The target was a dihydrofolate reductase from Planctomycetota, possibly one domain of the protein. The site consisted mostly of loops, bordered by short stretches of strand and helix.

Target sequence: MTRVSLIVAMGTSRVIGNEGEIPWNLPADLAYFKKITMGHPIVMGRKTYESIGRPLPGRRNIVLSRTQSLIPGVELFSSVKEVIEAFSEEEIFIIGGGQIYETFLSCVETIYLTEVAGDFQGDAFFPELDLEEWEEISRRDRFADEKNQHDCCFRVLKRISASI

Starting nanobody (VHH): QVQLQESGGGLVQPGGSLRLSCAASGDLSDVAQMGWYRQAPGHQRELVAVKFSGGRSQYTESVKGRFTISRDNARKMVYLQMNSLKPEDTAVYYCNAILQVYSGGEDKIYNYWGQGTQVTVSS

Predicted structure:
């Protein structure tokens, strides 16, 4: 069975992007992202890949797209089902953008959520979570510093299994 | 270091077939994918077929159903079977290997290329 995890950084009101870019600069969050995802397949939409601009090393780079134009260093998939079937017994990470988060959310068992303090202008958003479905299993606050201009909180949320 | 050498190119009539071979040598431990690119005169080099380390194959749209990439790990060979060849398939074909190495906190991506083999489809 494929274990599906999701990693996201979002501002107030669930903003995750603006005009194809992340609205903040947080090297600590980028380091956390790399630490959590290293060695695991990462799954993204085509627009997110284009924003990154190259395959991320040390990880299988998966793009969900109906387009069949090949991308060096990237495995292309056309559906959620195809992805889930291809990675049996592996942990995969959904890394965005907003449409891809929404598309996979029902399959996700663990969310690595970075909450960035501040109101940011944005046109891309993380889907609203049903709080009854998720349990926080870890939390770590991090204050802003010279290189990280916003307070943030690293949370790990696990899907609550139905007891019946 | 990885070294790649192609063979099997040539002249063939439209509708014909060719099988390209790529002999690999060196340390293939970190190979993420091996593939075939082609470059026609006046065009940029394009990725045609790729075999990922997990076994999955992918093809550019113009060759789907006609070309098949395969890999023999024991012999360190990669093949491109090209069927139903068309004049627009005329190009120099290059074998490629991409290695992704994570060591000492640094990410490194290495691209290795063969010398190329000419495929000409002409009546």
């Amino acid at each position: 069975m494929t274990r599906v995890s999701l990693i996201v950084a979002m501002g107030t009101s669930r903003v995750i992007g603006n005009e194809g870019e992340i609205p903040w600069n947080l090297p600590a969050d980028l380091a956390y992202f790399k630490k959590i995802t290293m060695g695991h397949p990462i799954v993204m939409g085509r627009k997110t890949y284009e924003s990154i601009g190259r395959p991320l090393p040390g990880r299988r780079n998966i793009v969900l797209s109906r387009t069949q134009s090949l991308i060096p260093g990237v495995e292309l998939f056309s559906s959620v089902k195809e992805v889930i079937e291809a990675f049996s017994e592996e942990e995969i990470f959904i890394i965005g953008g907003g449409q891809i988060y929404e598309t996979f959310l029902s399959c996700v068992e663990t969310i690595y959520l970075t909450e960035v303090a501040g109101d940011f202008q944005g046109d891309a958003f993380f889907p609203e979570l049903d709080l009854e479905e998720w349990e926080e299993i870890s939390r770590r606050d991090r204050f802003a510093d010279e290189k990280n201009q916003h307070d943030c909180c690293f949370r790990v949320l696990k899907r609550i299994s139905a007891s019946i | 270091q990885v070294q790649l050498q192609e063979s099997g190119g040539g002249l063939v009539q439209p509708g014909g077939s060719l099988r390209l071979s790529c002999a690999a040598s060196g340390d293939l431990s970190d190979v993420a994918q091996m593939g075939w690119y082609r470059q026609a005169p006046g065009h940029q080099r394009e990725l045609v077929a790729v075999k990922f380390s997990g076994g999955r194959s992918q093809y550019t749209e113009s060759v789907k159903g006609r070309f098949t990439i395969s890999r023999d790990n024991a012999r360190k060979m990669v093949y491109l079977q090209m069927n139903s060849l068309k004049p627009e398939d005329t190009a120099v074909y290059y074998c490629n290997a991409i290695l992704q190495v994570y060591s000492g906190g640094e990410d490194k991506i290495y691209n290795y290329w063969g010398q190329g083999t000419q495929v000409t489809v002409s009546s």

Numbering runs sequentially along each chain, not by an antibody scheme. All structures and binding effects here came from computation, not measurement.

At the start, the binder's CDR2 lay along a target strand: F52 rested against V74 and E75, R56 and Q58 hydrogen-bonded to the L76 backbone, and R56 also reached F77 and E82. Binder Q33 bonded to the target's G73 backbone, and framework residues met target Q68, L70 and P72. CDR3 covered target K34, M38 and P57. Each variant was built on, and compared with, the best design so far, called the working design.

The prediction was that Q58D+Y59V+Q100E weakened binding. The variant could not be placed reliably, so its contacts were unknown. A shorter aspartate may have missed the bond that binder Q58 made to target L76, but all three replacements were suspects.

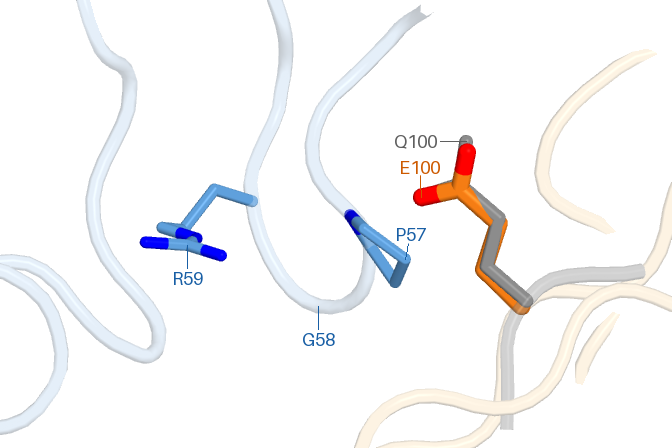
Q100E near target P57, G58 and R59, laid onto the earlier pose, with the old side chain gray, the new one orange and target residues blue. These views use one predicted model apiece and draw its polar contacts as dashes; a bond that most other predictions lack is treated as absent in the text.

Given F52E+Q58Y+Y102V, the binder was expected to bind worse. Again no dependable pose emerged. Glutamate replaced a ring that had lain against target V74 and E75, plausibly setting like charges together, though the other replacements also altered contacting residues.

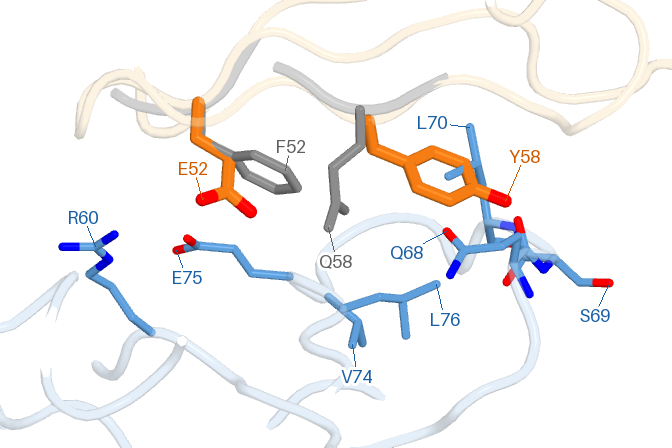
Q58Y and F52E, laid onto the earlier pose, near target V74, E75 and L76.

Were the binder to take on Y102P, the modelled result would be improved binding. The CDR3 tyrosine had leaned on target K34 and M38, whereas proline sat against target G58. Proline restricts its own backbone and may have steadied the loop. This became the working design.

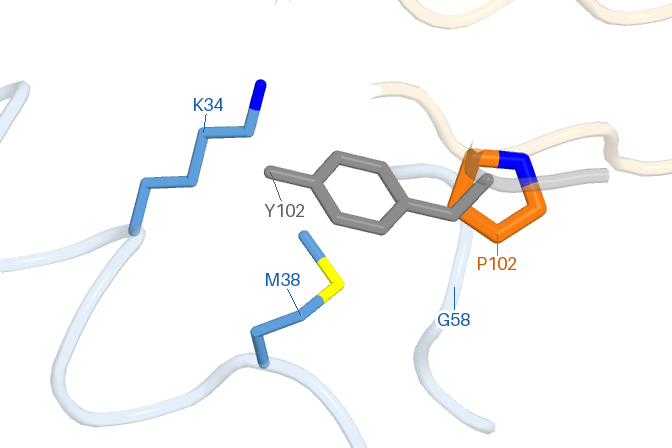
Y102P with target K34, M38 and G58.

The calculation suggested that F52I+Y59K greatly weakened binding, and the pose was uncertain. Isoleucine kept position 52 hydrophobic but lacked the flat face presented to target V74 and E75. Binder Y59 had only grazed target L70, yet losing its ring could also have mattered.

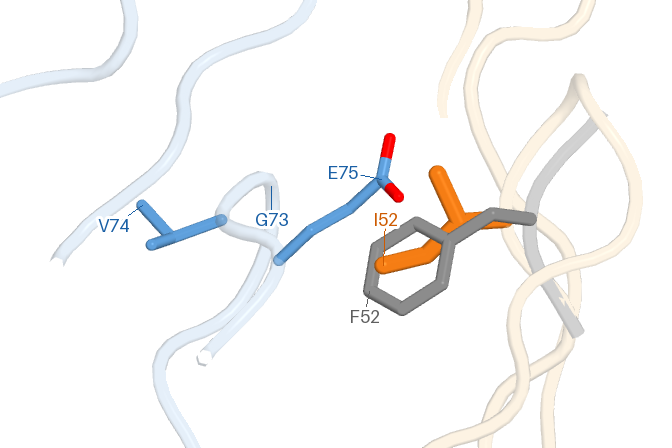
F52I, laid onto the earlier pose, near target G73, V74 and E75.

With Y59F+P102L, the binder was predicted to bind about as well as before. F59 brushed target L70 as tyrosine had, leucine reached target P57 as well as G58, and binder Q100 gained a hydrogen bond to the G58 backbone. Neither the hydroxyl nor the proline seemed indispensable, but the working design stayed as it was.

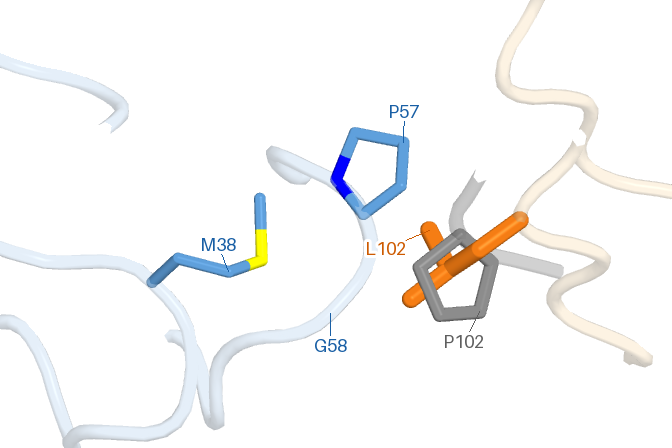
P102L with target M38, P57 and G58.

For R56N+Y59E, the computed result was a large loss of binding, with no trustworthy pose. Binder R56 had bonded to target L76, lain against F77 and formed a salt bridge with E82. Short, neutral asparagine was unlikely to do all three, and E59 added negative charge to a loop facing target glutamates.

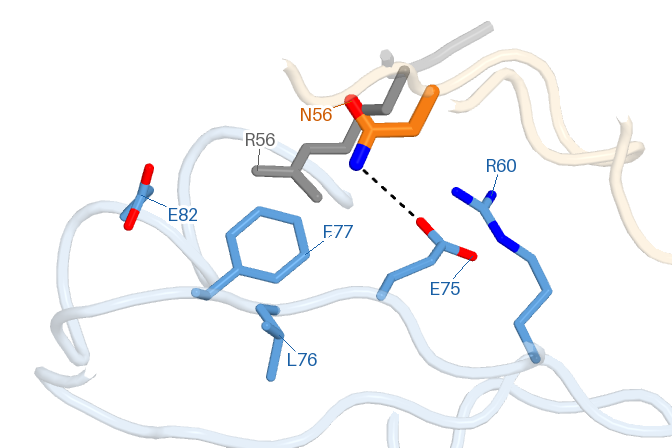
R56N with target E75, L76, F77 and E82.

The prediction was that Q33F+F52Y+Y59M sharply weakened binding. The binder's position was unresolved. Phenylalanine could not donate the side-chain hydrogen bond that Q33 offered the target's G73 backbone, although the two CDR2 replacements might equally have been responsible.

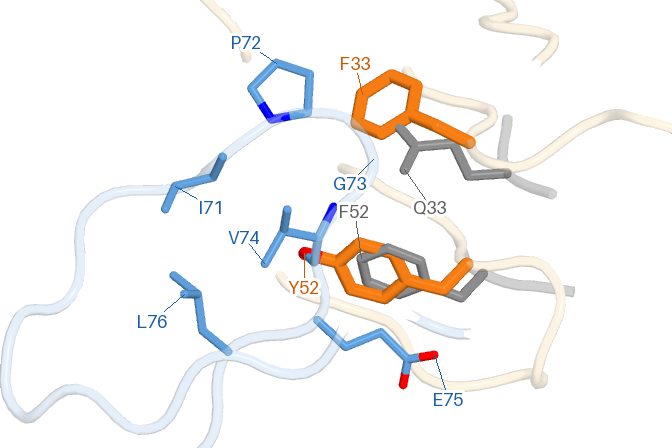
F52Y and Q33F along target I71 to L76.

Given G54Q+Q100F, the binder was expected to bind better. In CDR2, glutamine lay against target R60, which glycine had hardly reached. In CDR3, phenylalanine extended the contact with target P57 to include P55. Aromatic rings pair well with prolines, so this was a plausible source of the gain, though neither replacement was tested alone. Both entered the working design.

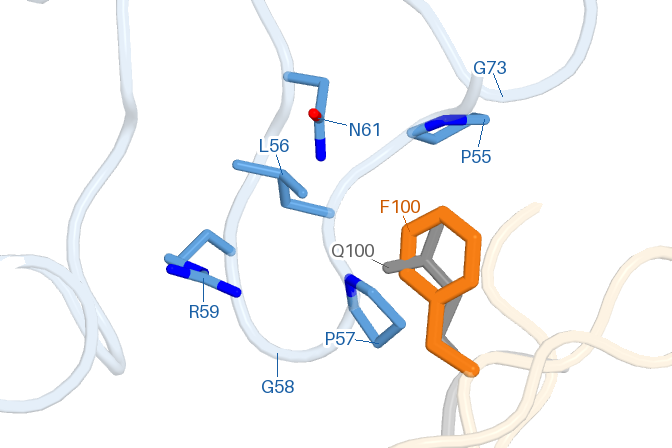
Q100F with the target loop from P55 to R59, plus N61 and G73.

Were the binder to take on I98L+S103R+D107E, the modelled result would be stronger binding. D107 had formed a salt bridge with target K34, and the longer glutamate bridged both K34 and R59 while staying against P57. That looked the likeliest explanation, since L98 loosened its contact with target P72 and R103 found no lasting partner. All three were carried forward.

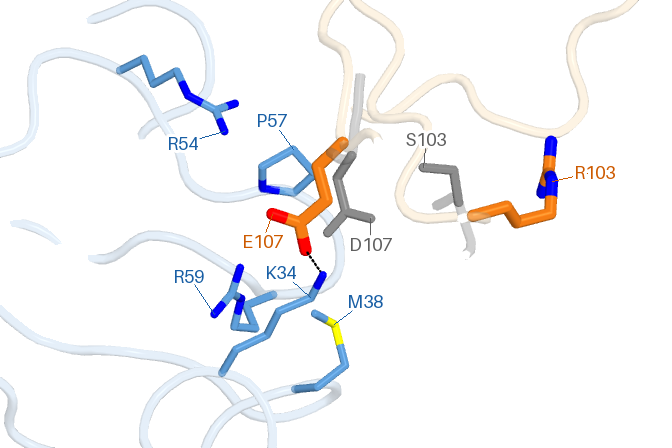
D107E and S103R with target K34, M38, R54, P57 and R59.

The calculation suggested that Q58E+L98F weakened binding substantially. E58 kept a hydrogen bond to the target's L76 backbone but no longer nestled against E75 and L76, perhaps repelled by E75. F98 gained contact with target P55, P72 and G73, yet binder F100 lost G73 and binder E107 lost its bridge to R59. The larger ring may have displaced its CDR3 neighbors.

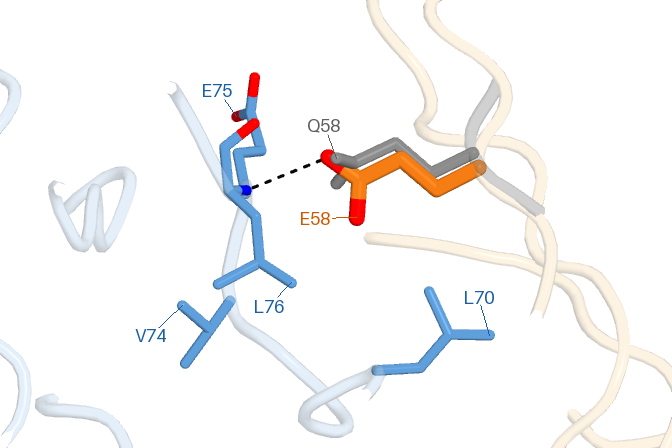
Q58E with target L70, V74, E75 and L76.

With F52Y+Q54G, the binder was predicted to bind much worse. Tyrosine retained the contacts with target V74 and E75 and added a hydrogen bond to the V74 backbone, while the return to glycine gave up target R60. That loss or the cost of burying a hydroxyl could have contributed, but the contacts did not clearly explain so large a drop.

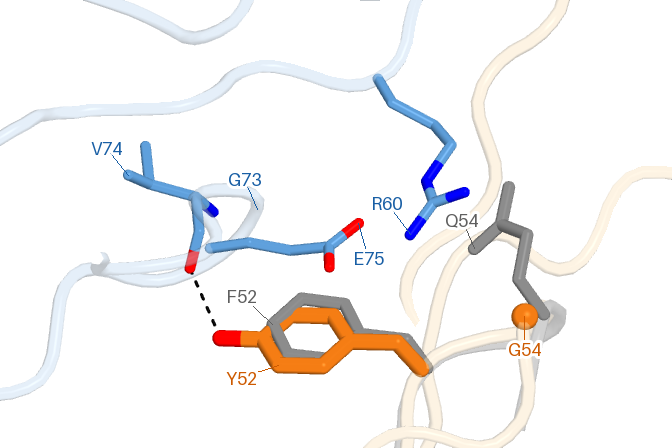
F52Y and Q54G with target R60, G73, V74 and E75.

For F52D+Y59N+E107Q, the computed result was a severe loss of binding, and no convincing pose was found. The variant removed two CDR2 rings, put an acid where F52 had met target E75, and neutralized the partner of target K34 and R59. Any of these could have been costly.

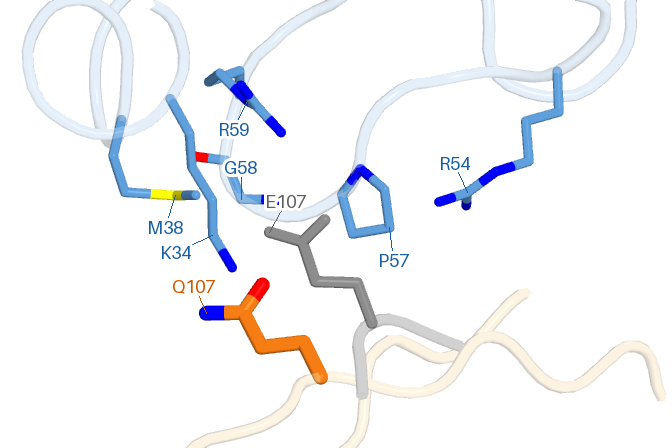
E107Q, laid onto the earlier pose, near target K34, P57 and R59.

The prediction was that Q54F+E107D+I109V greatly weakened binding. F54 kept target R60 and added E75, but CDR3 lost ground. Aspartate bridged to target K34 without R59, valine only skimmed P55 and P57 where isoleucine had covered both and R54, and binder F100 left target G73. Side-chain reach appeared to matter here.

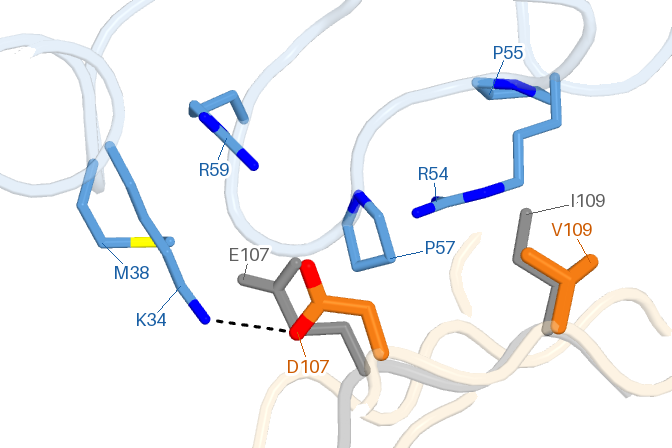
E107D and I109V with target K34, R54, P55, P57 and R59.

Given F52R+Q58T, the binder was expected to bind far worse. Its placement was uncertain. Arginine might in principle have paired with target E75, but it sacrificed the ring against V74, and threonine was probably too short to reproduce glutamine's contacts with E75 and L76.

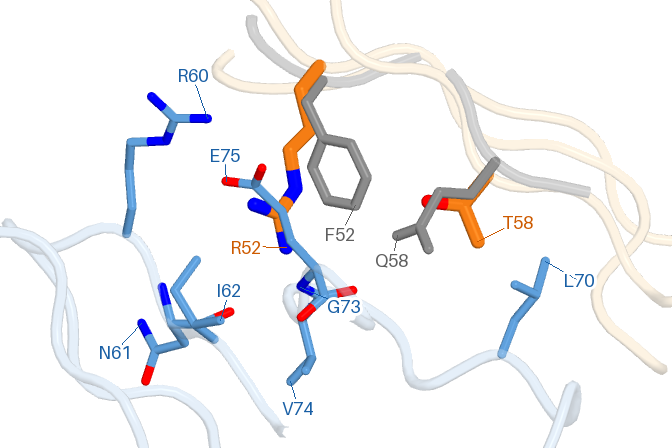
Q58T and F52R, laid onto the earlier pose, near target R60, L70, V74 and E75.

Were the binder to take on Q58N+E107G, the modelled result would be a large loss of binding. Asparagine preserved the bond to the target's L76 backbone but not the close fit against E75 and L76. Glycine forfeited the salt bridges to target K34 and R59, and a new backbone bond from binder G105 to K34 apparently did not compensate.

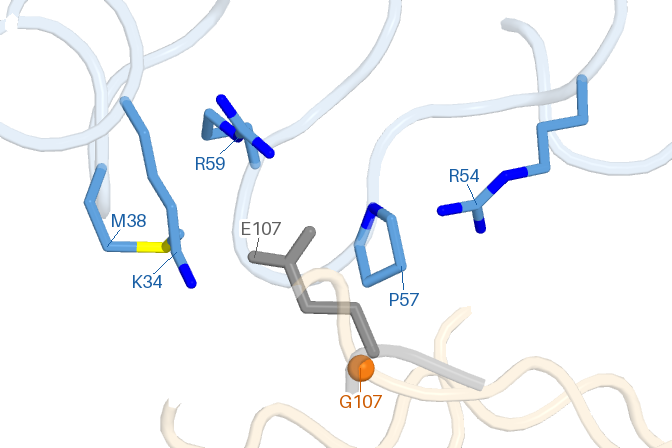
E107G with target K34, R54, P57 and R59.

The calculation suggested that F52L+P102K weakened binding considerably. Leucine met target G73 and E75 but left V74, and lysine gave up target G58 without finding another partner, perhaps unwelcome near basic K34 and R59. Binder Q58 gained a bond to the target's V74 backbone, while binder T60, F100 and E107 all lost contacts, hinting at a wider shift.

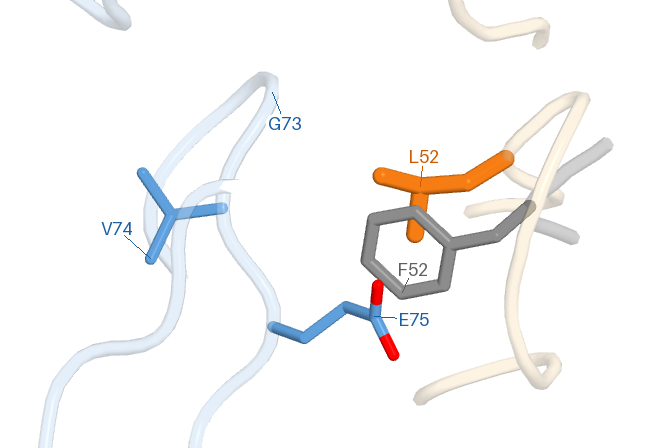
F52L with target G73, V74 and E75.

The best design overall carried G54Q+I98L+Q100F+Y102P+S103R+D107E. It was predicted to bind far better than the starting nanobody, and its interface was modelled with confidence.

Final sequence: QVQLQESGGGLVQPGGSLRLSCAASGDLSDVAQMGWYRQAPGHQRELVAVKFSQGRSQYTESVKGRFTISRDNARKMVYLQMNSLKPEDTAVYYCNALLFVPRGGEEKIYNYWGQGTQVTVSS

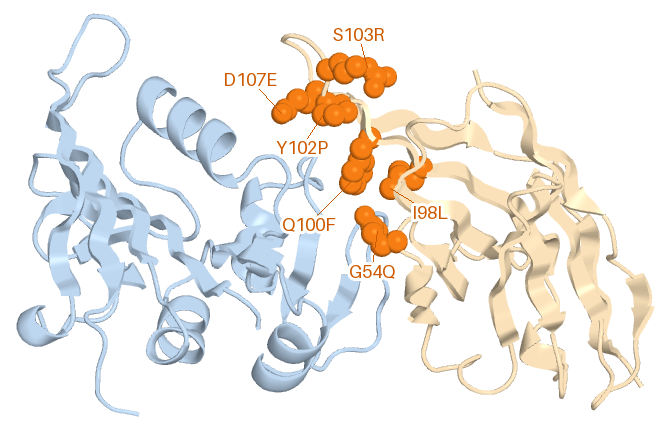
The final complex, with the target pale blue, the binder pale orange and side chains differing from the start as orange spheres.

Along the target's V74 to F77 stretch, the predictions favored keeping the original CDR2 contacts: phenylalanine at binder 52 against V74 and E75, arginine at 56 for the acids E75 and E82, and glutamine at 58 for the L76 backbone. Every variant that altered one of these fared worse, though always with other replacements present. The same was true of removing the aromatic ring at binder 59, despite its faint contact. Binder Q33 at target G73, Q54 at R60, and L47 and T60 at L70 completed this side.

In CDR3, the predictions favored hydrophobic cover for target P55 and P57, supplied by phenylalanine at 100 and isoleucine at 109, and a glutamate at 107 long enough to reach target K34 and R59. Position 102 suited proline, the only replacement shown to help on its own, and appeared to tolerate leucine. The changes to avoid, with blame always shared among replacements, were acids in CDR2, added bulk at 98, lysine at 102, and shorter side chains at 58, 107 or 109.